# Designing a minibinder for a YgjP-like metallopeptidase domain

The target, a YgjP-like metallopeptidase domain-containing protein from the Parcubacteria group: MHLGRRNRKQYLRVRENARALIRARIEHFNAVYGFRVGKVFIKNHKSHWGSCSEKGNLNFNYKLVFLPAEIADYIIVHELCHLAEFNHSSRFWSLVERATPHHKTFRKQLRLIEQKR

The starting binder, 81 residues long: QEEEEEDAEEALFELNYQIAFALVRLQFYKDEEAEVSEELEQVGDGSEDKEELKRLRKYYRRMRKATEKELAALKAKKAAA

Backbone model:
Amino acid sequence: MHLGRRNRKQYLRVRENARALIRARIEHFNAVYGFRVGKVFIKNHKSHWGSCSEKGNLNFNYKLVFLPAEIADYIIVHELCHLAEFNHSSRFWSLVERATPHHKTFRKQLRLIEQKR
Amino acid sequence: QEEEEEDAEEALFELNYQIAFALVRLQFYKDEEAEVSEELEQVGDGSEDKEELKRLRKYYRRMRKATEKELAALKAKKAAA
Repeated sequence: MHLGRRNRKQYLRVRENARALIRARIEHFNAVYGFRVGKVFIKNHKSHWGSCSEKGNLNFNYKLVFLPAEIADYIIVHELCHLAEFNHSSRFWSLVERATPHHKTFRKQLRLIEQKR
Repeated sequence: QEEEEEDAEEALFELNYQIAFALVRLQFYKDEEAEVSEELEQVGDGSEDKEELKRLRKYYRRMRKATEKELAALKAKKAAA
């Protein structure tokens, strides 16, 4: 009860600020791509940083704002590129590289962060 | 010359983004520290909740101070640019 209630309060406190920040960052990166972006949702998941629906909606964990900014950027670009390529093909990674050329380094850093959780 | 202005504009944009990012975290840590402090005023002595709340307050206070230091450094970079 205590931890679960606190987690929900934390989520509610940061959700709208996280949404605004992530939306502005999507707009910045999408200048490179020009994709049609649907709605942006902020979620409270324990295992996922982000996802892209078939309808073009983007979902992000609120905890993204507590990551290093460049790793948060990588996650945002990753989900944005799923608007064009659903699978992790070579074309998908070429799209990611256009906005985040150091994405391989950021993926390694993110894996280390996940292991310490 | 034109390339140098674009690089400076991009650097300033990225600094402003980093500042906005830190401000979101700062407000969160301030709110959590304040809430835990209020909860500490309401719990009884010897409660195991009290010791956990003390650890949380120390954590949020530390994170707030670290974020304030980060924000000050970013603002100094921006002022020097």

The site is mostly helical. On the target, R6, K9, Q10 and R13 form a basic, polar patch, L21, V65, F66 and A69 form a hydrophobic one, and R25, H28 and D73 line the far edge. The binder lays its first helix across all three, with a few contacts from its second.

Every structure and binding outcome here comes from a prediction model, not from measurement. Each variant is compared with the baseline, the best design so far, and all changes are to the binder.

## Along the binder's first helix

E14I/V24K/Y29W is far inferior by the score. In the baseline, E14 forms a salt bridge with target R25, V24 rests on target N17, and Y29 lies against target F66. The variant has no reliable pose, so the lost charge pair and the two bulkier side chains remain suspects that cannot be separated.

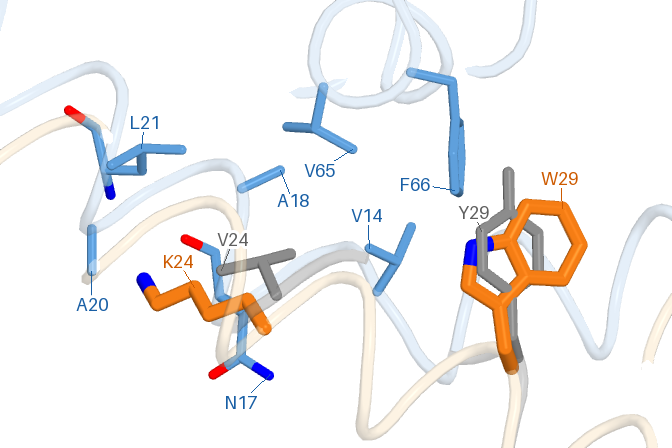
V24K and Y29W, laid onto the earlier pose near target N17, L21 and F66, with old side chains gray, new ones orange and target residues blue. Dashes in these pictures mark polar contacts in a single prediction; the description keeps to bonds found in a majority of the models.

F13N/E35M/S47D also comes out inferior. It removes the ring that covers target H28 and the carboxylate that pairs with target K9 and R13, while loop residue S47 has no steady partner to lose. Methionine cannot make salt bridges, a plausible cost, but the model finds no convincing placement to inspect.

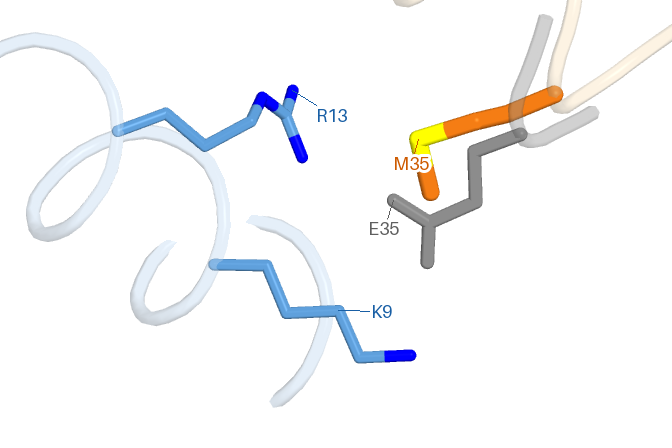
E35M beside target K9 and R13.

The score rates F13M/E14T/Y60F inferior, again with an uncertain pose. Besides replacing the ring at target H28, it removes the charge facing target R25 and the hydroxyl that hydrogen-bonds to target Q10. Either polar loss could matter.

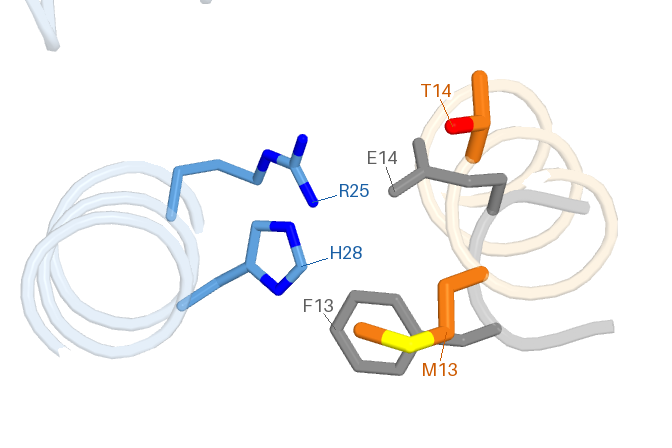
F13M and E14T with target R25 and H28.

E10I/E14D/E52R is inferior as well. Binder E10 and E52 only graze target H28 and L3, so E14 has the most contact at stake. Aspartate keeps its charge but is one carbon shorter, which might hamper pairing with target R25, though no dependable pose is available to check.

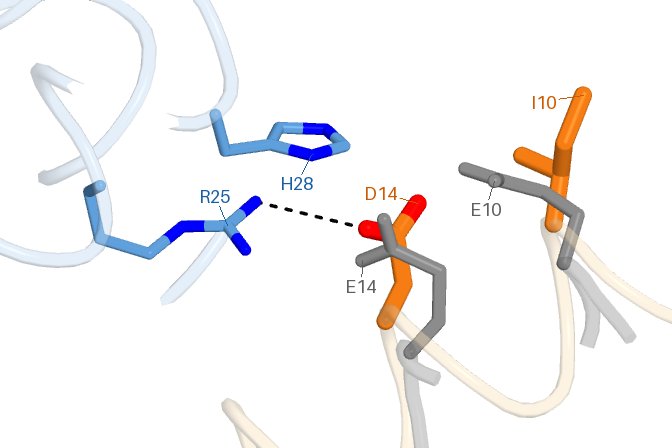
E14D and E10I near target R25 and H28.

## The hydrophobic patch and its surroundings

F21R is superior by the score and becomes the baseline. Phenylalanine packs against target L21, V65, A69 and A72. Arginine keeps the first three contacts and adds hydrogen bonds to the backbone of target L64, V65 and L67. Where a helix ends, as it does here, carbonyl oxygens often lack partners, and a guanidinium group can serve several at once. That probably outweighs what binder Y17 loses: its contact with target L21 and its hydrogen bond to target D73.

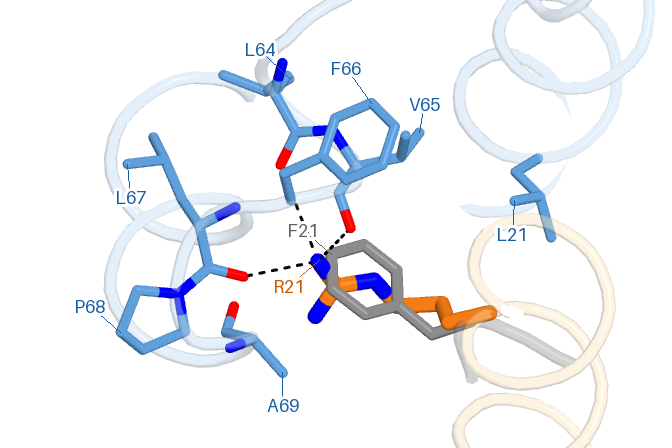
F21R among target L21, L64, V65, L67 and A69.

E14L/V24A/D31Y proves far inferior, and the binder has no well-defined position. Leucine cannot pair with target R25, alanine offers less surface than valine to target N17 and L21, and tyrosine puts a large ring where aspartate meets target R13. Any of these may contribute.

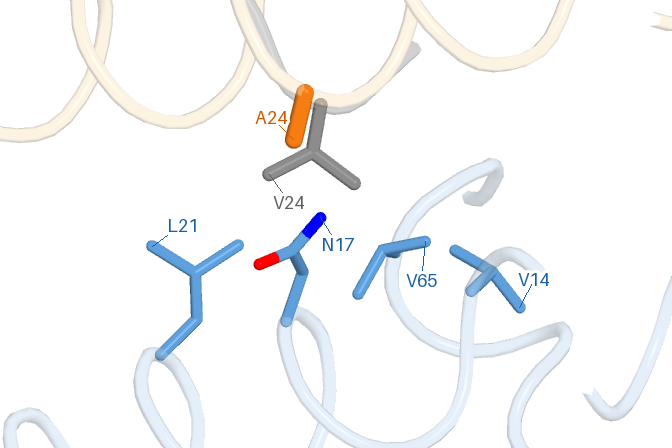
V24A, laid onto the earlier pose near target V14, N17, L21 and V65.

F13K/L23K/E32S is about level with the baseline and is not kept. Position 13 leaves target H28, and position 23 stays out of contact. Serine retains the hydrogen bond from position 32 to target Q10 but gives up salt bridges to target R6 and R13. Binder D31 now pairs with that R13, perhaps compensating, although binder E35 loses target K9 and binder Y60 loses its bond to target Q10.

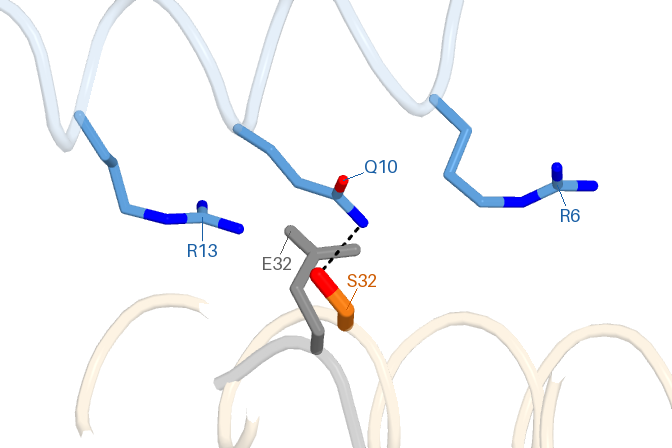
E32S facing target R6, Q10 and R13.

A11L/L56Q/A66E is inferior by the score. Positions 11 and 66 have no steady target contact before or after, and glutamine 56 turns a glancing contact with target R6 into a hydrogen bond. Elsewhere, binder R21 loses target L21 and binder E32 loses target Q10, while other contacts form. A new hydrogen bond does not guarantee a better design.

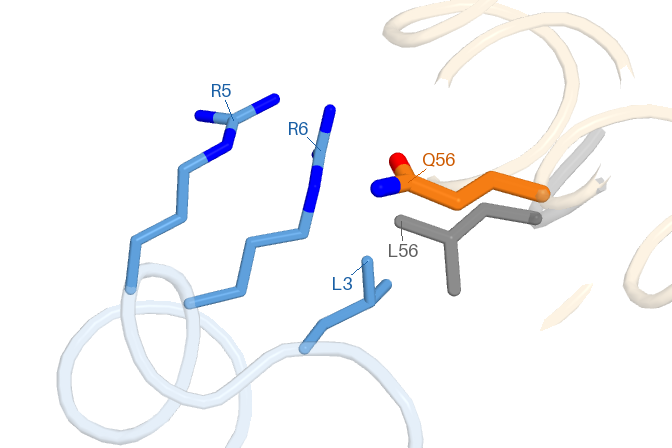
L56Q near target L3, R5 and R6.

With F13D/R21M/D31N, the design is far inferior. Methionine still touches target V65 and A69, but it loses target L21 and cannot donate the backbone hydrogen bonds. This fits the proposed role of arginine, yet the blame may be shared, since position 13 also leaves target H28 and position 31 only brushes target R13.

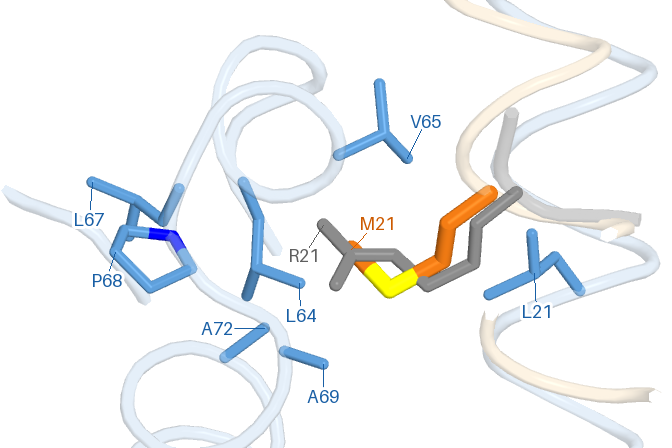
R21M near target L21, L64, V65, L67 and A69.

N16S/D31T/L56Q scores as superior, and all three changes enter the baseline. Position 16 remains out of contact, threonine packs on target R13 as aspartate did, and glutamine 56 only skims target R6. The one gain is binder F28 reaching target V14. That suggests slightly closer hydrophobic packing, but no single change can take the credit.

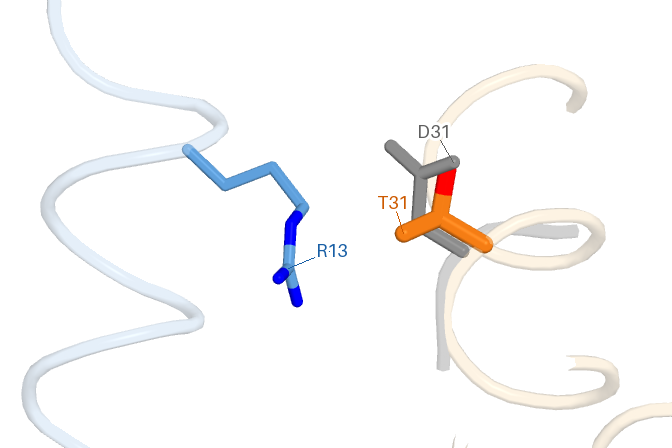
D31T beside target R13.

R21Y is inferior. Tyrosine keeps arginine's packing partners, adds target A72, and is still modelled within hydrogen-bonding reach of the same backbone. However, binder R25 loses its bond to the target V65 backbone, and binder F28 loses target V14. A rigid ring with one neutral hydroxyl may suit these carbonyls, and its own neighbors, less well than a flexible, charged donor.

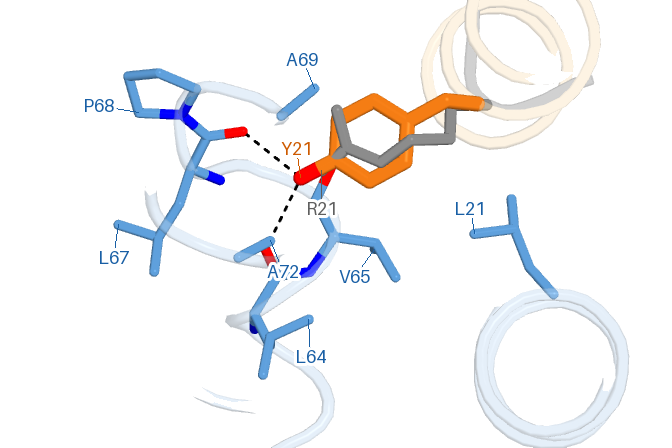
R21Y near target L21, L64, V65, L67, A69 and A72.

## The binder's outer surface

Q1G leaves the score essentially unchanged and is not adopted. Neither residue makes steady contact from the tip of the chain. Binder Y17 regains target L21, with no evident benefit.

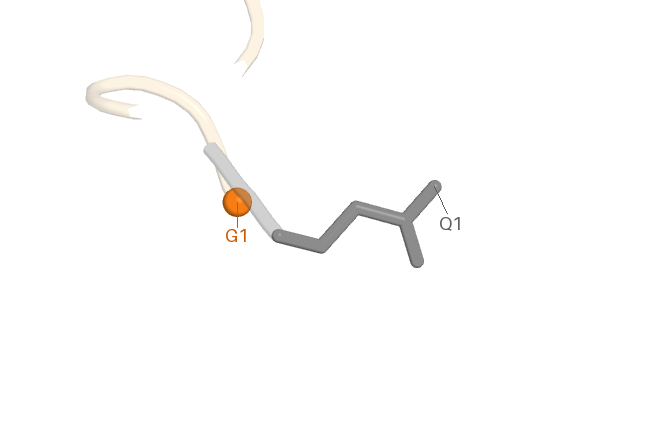
Q1G, with no target residue close enough to draw.

G44P/E48A/A66E likewise ties with the baseline, which stays. These positions, in the loop and second helix, do not engage the target. Since A66E is tolerated here and L56Q is now in the baseline, A11L becomes the likeliest culprit in A11L/L56Q/A66E, though it is never tested alone.

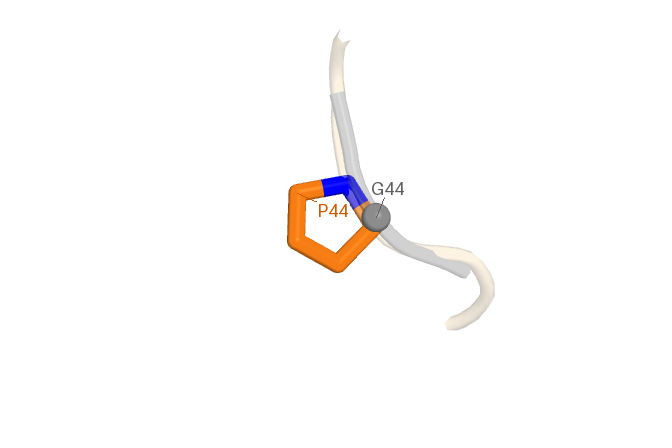
G44P, with no target residue within drawing range.

## The flanks and center of the interface

Y17W is far inferior by the score. Tyrosine lies against target R25, and tryptophan keeps that contact while adding target L21. Meanwhile binder R21 loses target L21, and binder E32 loses its hydrogen bond to target Q10. The larger ring may crowd the neighboring arginine, but these modest shifts do not fully explain so large a drop.

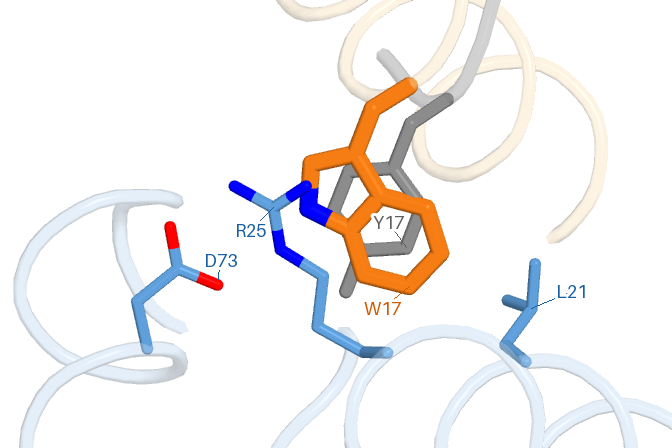
Y17W with target L21, R25 and D73.

V24Q/E32L/D49Q is also far inferior, and its binding mode is unresolved. It puts a longer, polar side chain against target N17 and L21, and leucine can make neither E32's salt bridges to target R6 and R13 nor its hydrogen bond to target Q10. D49 has no steady partner, so the other two changes are the more likely causes.

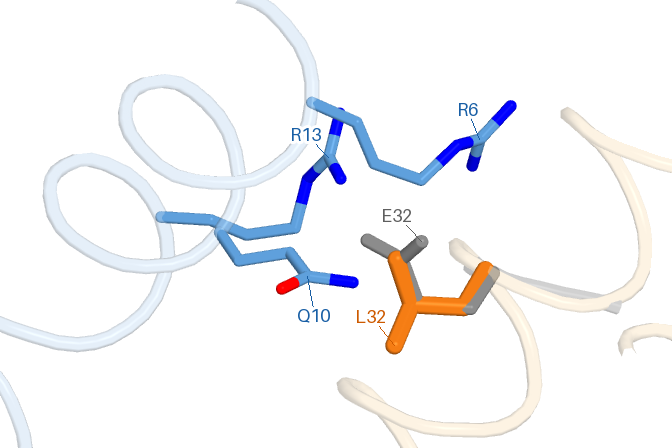
E32L, laid onto the earlier pose by target R6, Q10 and R13.

The score puts E14D/E32Q/E35D down as far inferior, conservative though the changes look. Aspartate 14 still pairs with target R25 but drops a hydrogen bond to target H28. Glutamine 32 holds no steady contact, and aspartate 35 trades target K9 and R13 for a touch on target N7. Binder T31 also slips from target R13 to Q10. Losing the salt bridges of both 32 and 35 suggests that the basic patch needs reach as well as charge.

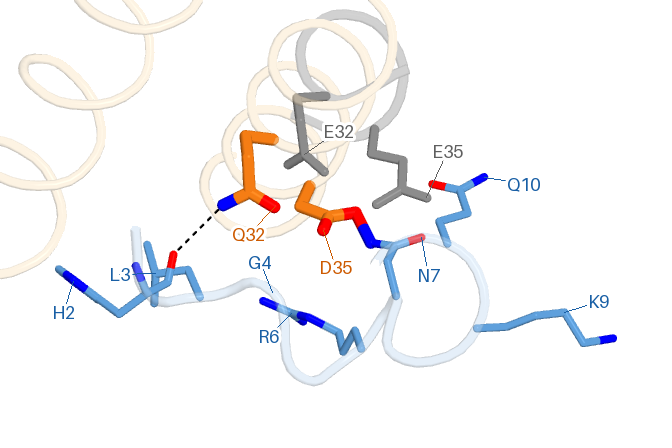
E35D and E32Q near target R6, N7, K9 and Q10.

Q18R/Q27K/M63G is superior and is carried forward whole. Glutamine 18 has no steady partner, whereas arginine packs on target A69 and forms a salt bridge with target E70. Position 27 gives up a faint contact with target N17, and position 63 stays clear of the target. The new charge pair is the most plausible explanation, though Q18R is not isolated.

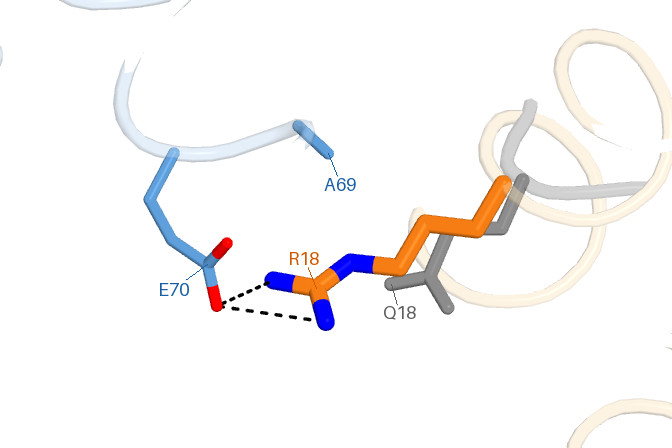
Q18R with target A69 and E70.

R25M/F28L/T31G turns out inferior. Methionine preserves packing on target V65 and F66 but cannot hydrogen-bond to the V65 backbone. Leucine keeps target V14 and gains N17 while losing Q10 and F66, and glycine lets go of target R13. Binder R21 also loses its bond to target L64. Weaker backbone bonding and a smaller hydrophobic side chain may both count.

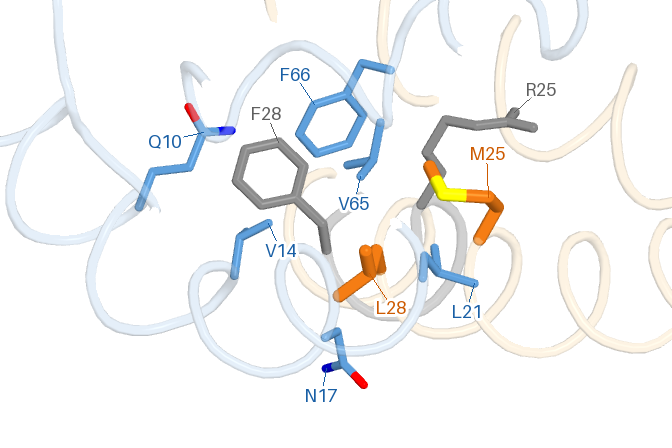
F28L and R25M near target Q10, V14, N17, L21, V65 and F66.

E3L/L40I/D45E is comparable by the score, so the baseline stands. None of these positions makes steady target contact with either side chain, which fits the neutral result.

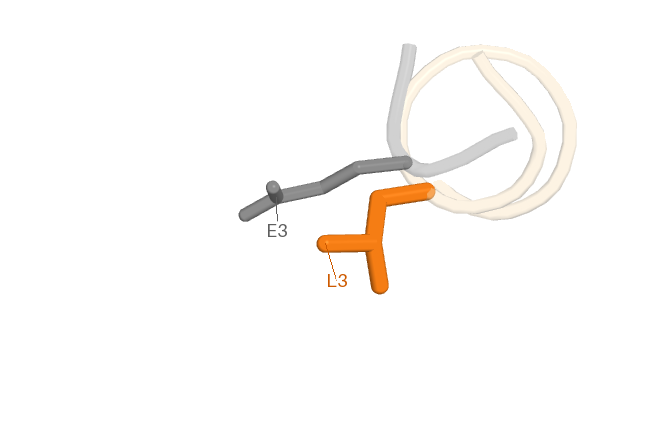
E3L, with no target residue near enough to show.

## What the target wants

The best design carries N16S/Q18R/F21R/Q27K/D31T/L56Q/M63G. It is far superior to the start by the score, and its predicted interface is confident.

Its sequence: QEEEEEDAEEALFELSYRIARALVRLKFYKTEEAEVSEELEQVGDGSEDKEELKRQRKYYRRGRKATEKELAALKAKKAAA

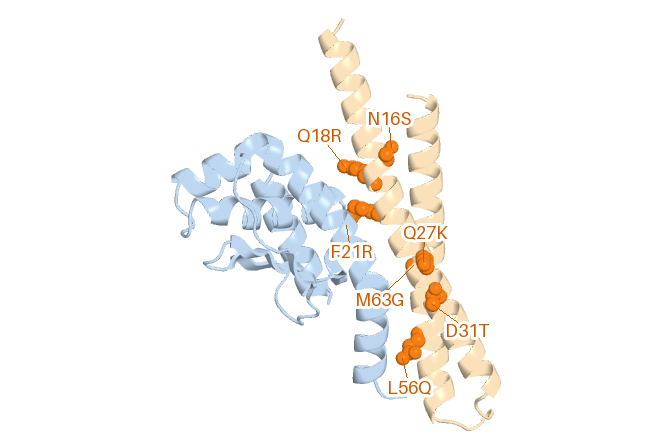
The whole final complex, with the target pale blue, the binder pale orange and side chains that differ from the start as orange spheres.

Above all, the predictions favor arginine at binder position 21, packing on the hydrophobic patch while donating hydrogen bonds to the backbone of target L64, V65 and L67. Both phenylalanine and tyrosine fare worse there. Binder R25 plays a similar double role at target V65 and F66, supported by the rings of binder F28 and Y29 and a compact V24. Binder Y17 lies against target R25, where tyrosine is strongly preferred to tryptophan.

Around this center, the predictions favor long side chains of complementary charge: binder E14 for target R25, binder R18 for target E70, and binder E32, E35 and E39 for the basic patch. This evidence comes from contacts and grouped changes, and one variant tolerates serine at 32, with binder D31 pairing in its place.

The predictions argue against stripping several salt bridges from the basic patch, removing the donors that reach the target backbone, or adding bulk at 17. Every variant altering binder E14 or V24 is inferior, although neither is changed alone. Binder F13 appears more negotiable, and changes confined to the chain's tip, loop and other noncontacting positions bring no predicted gain.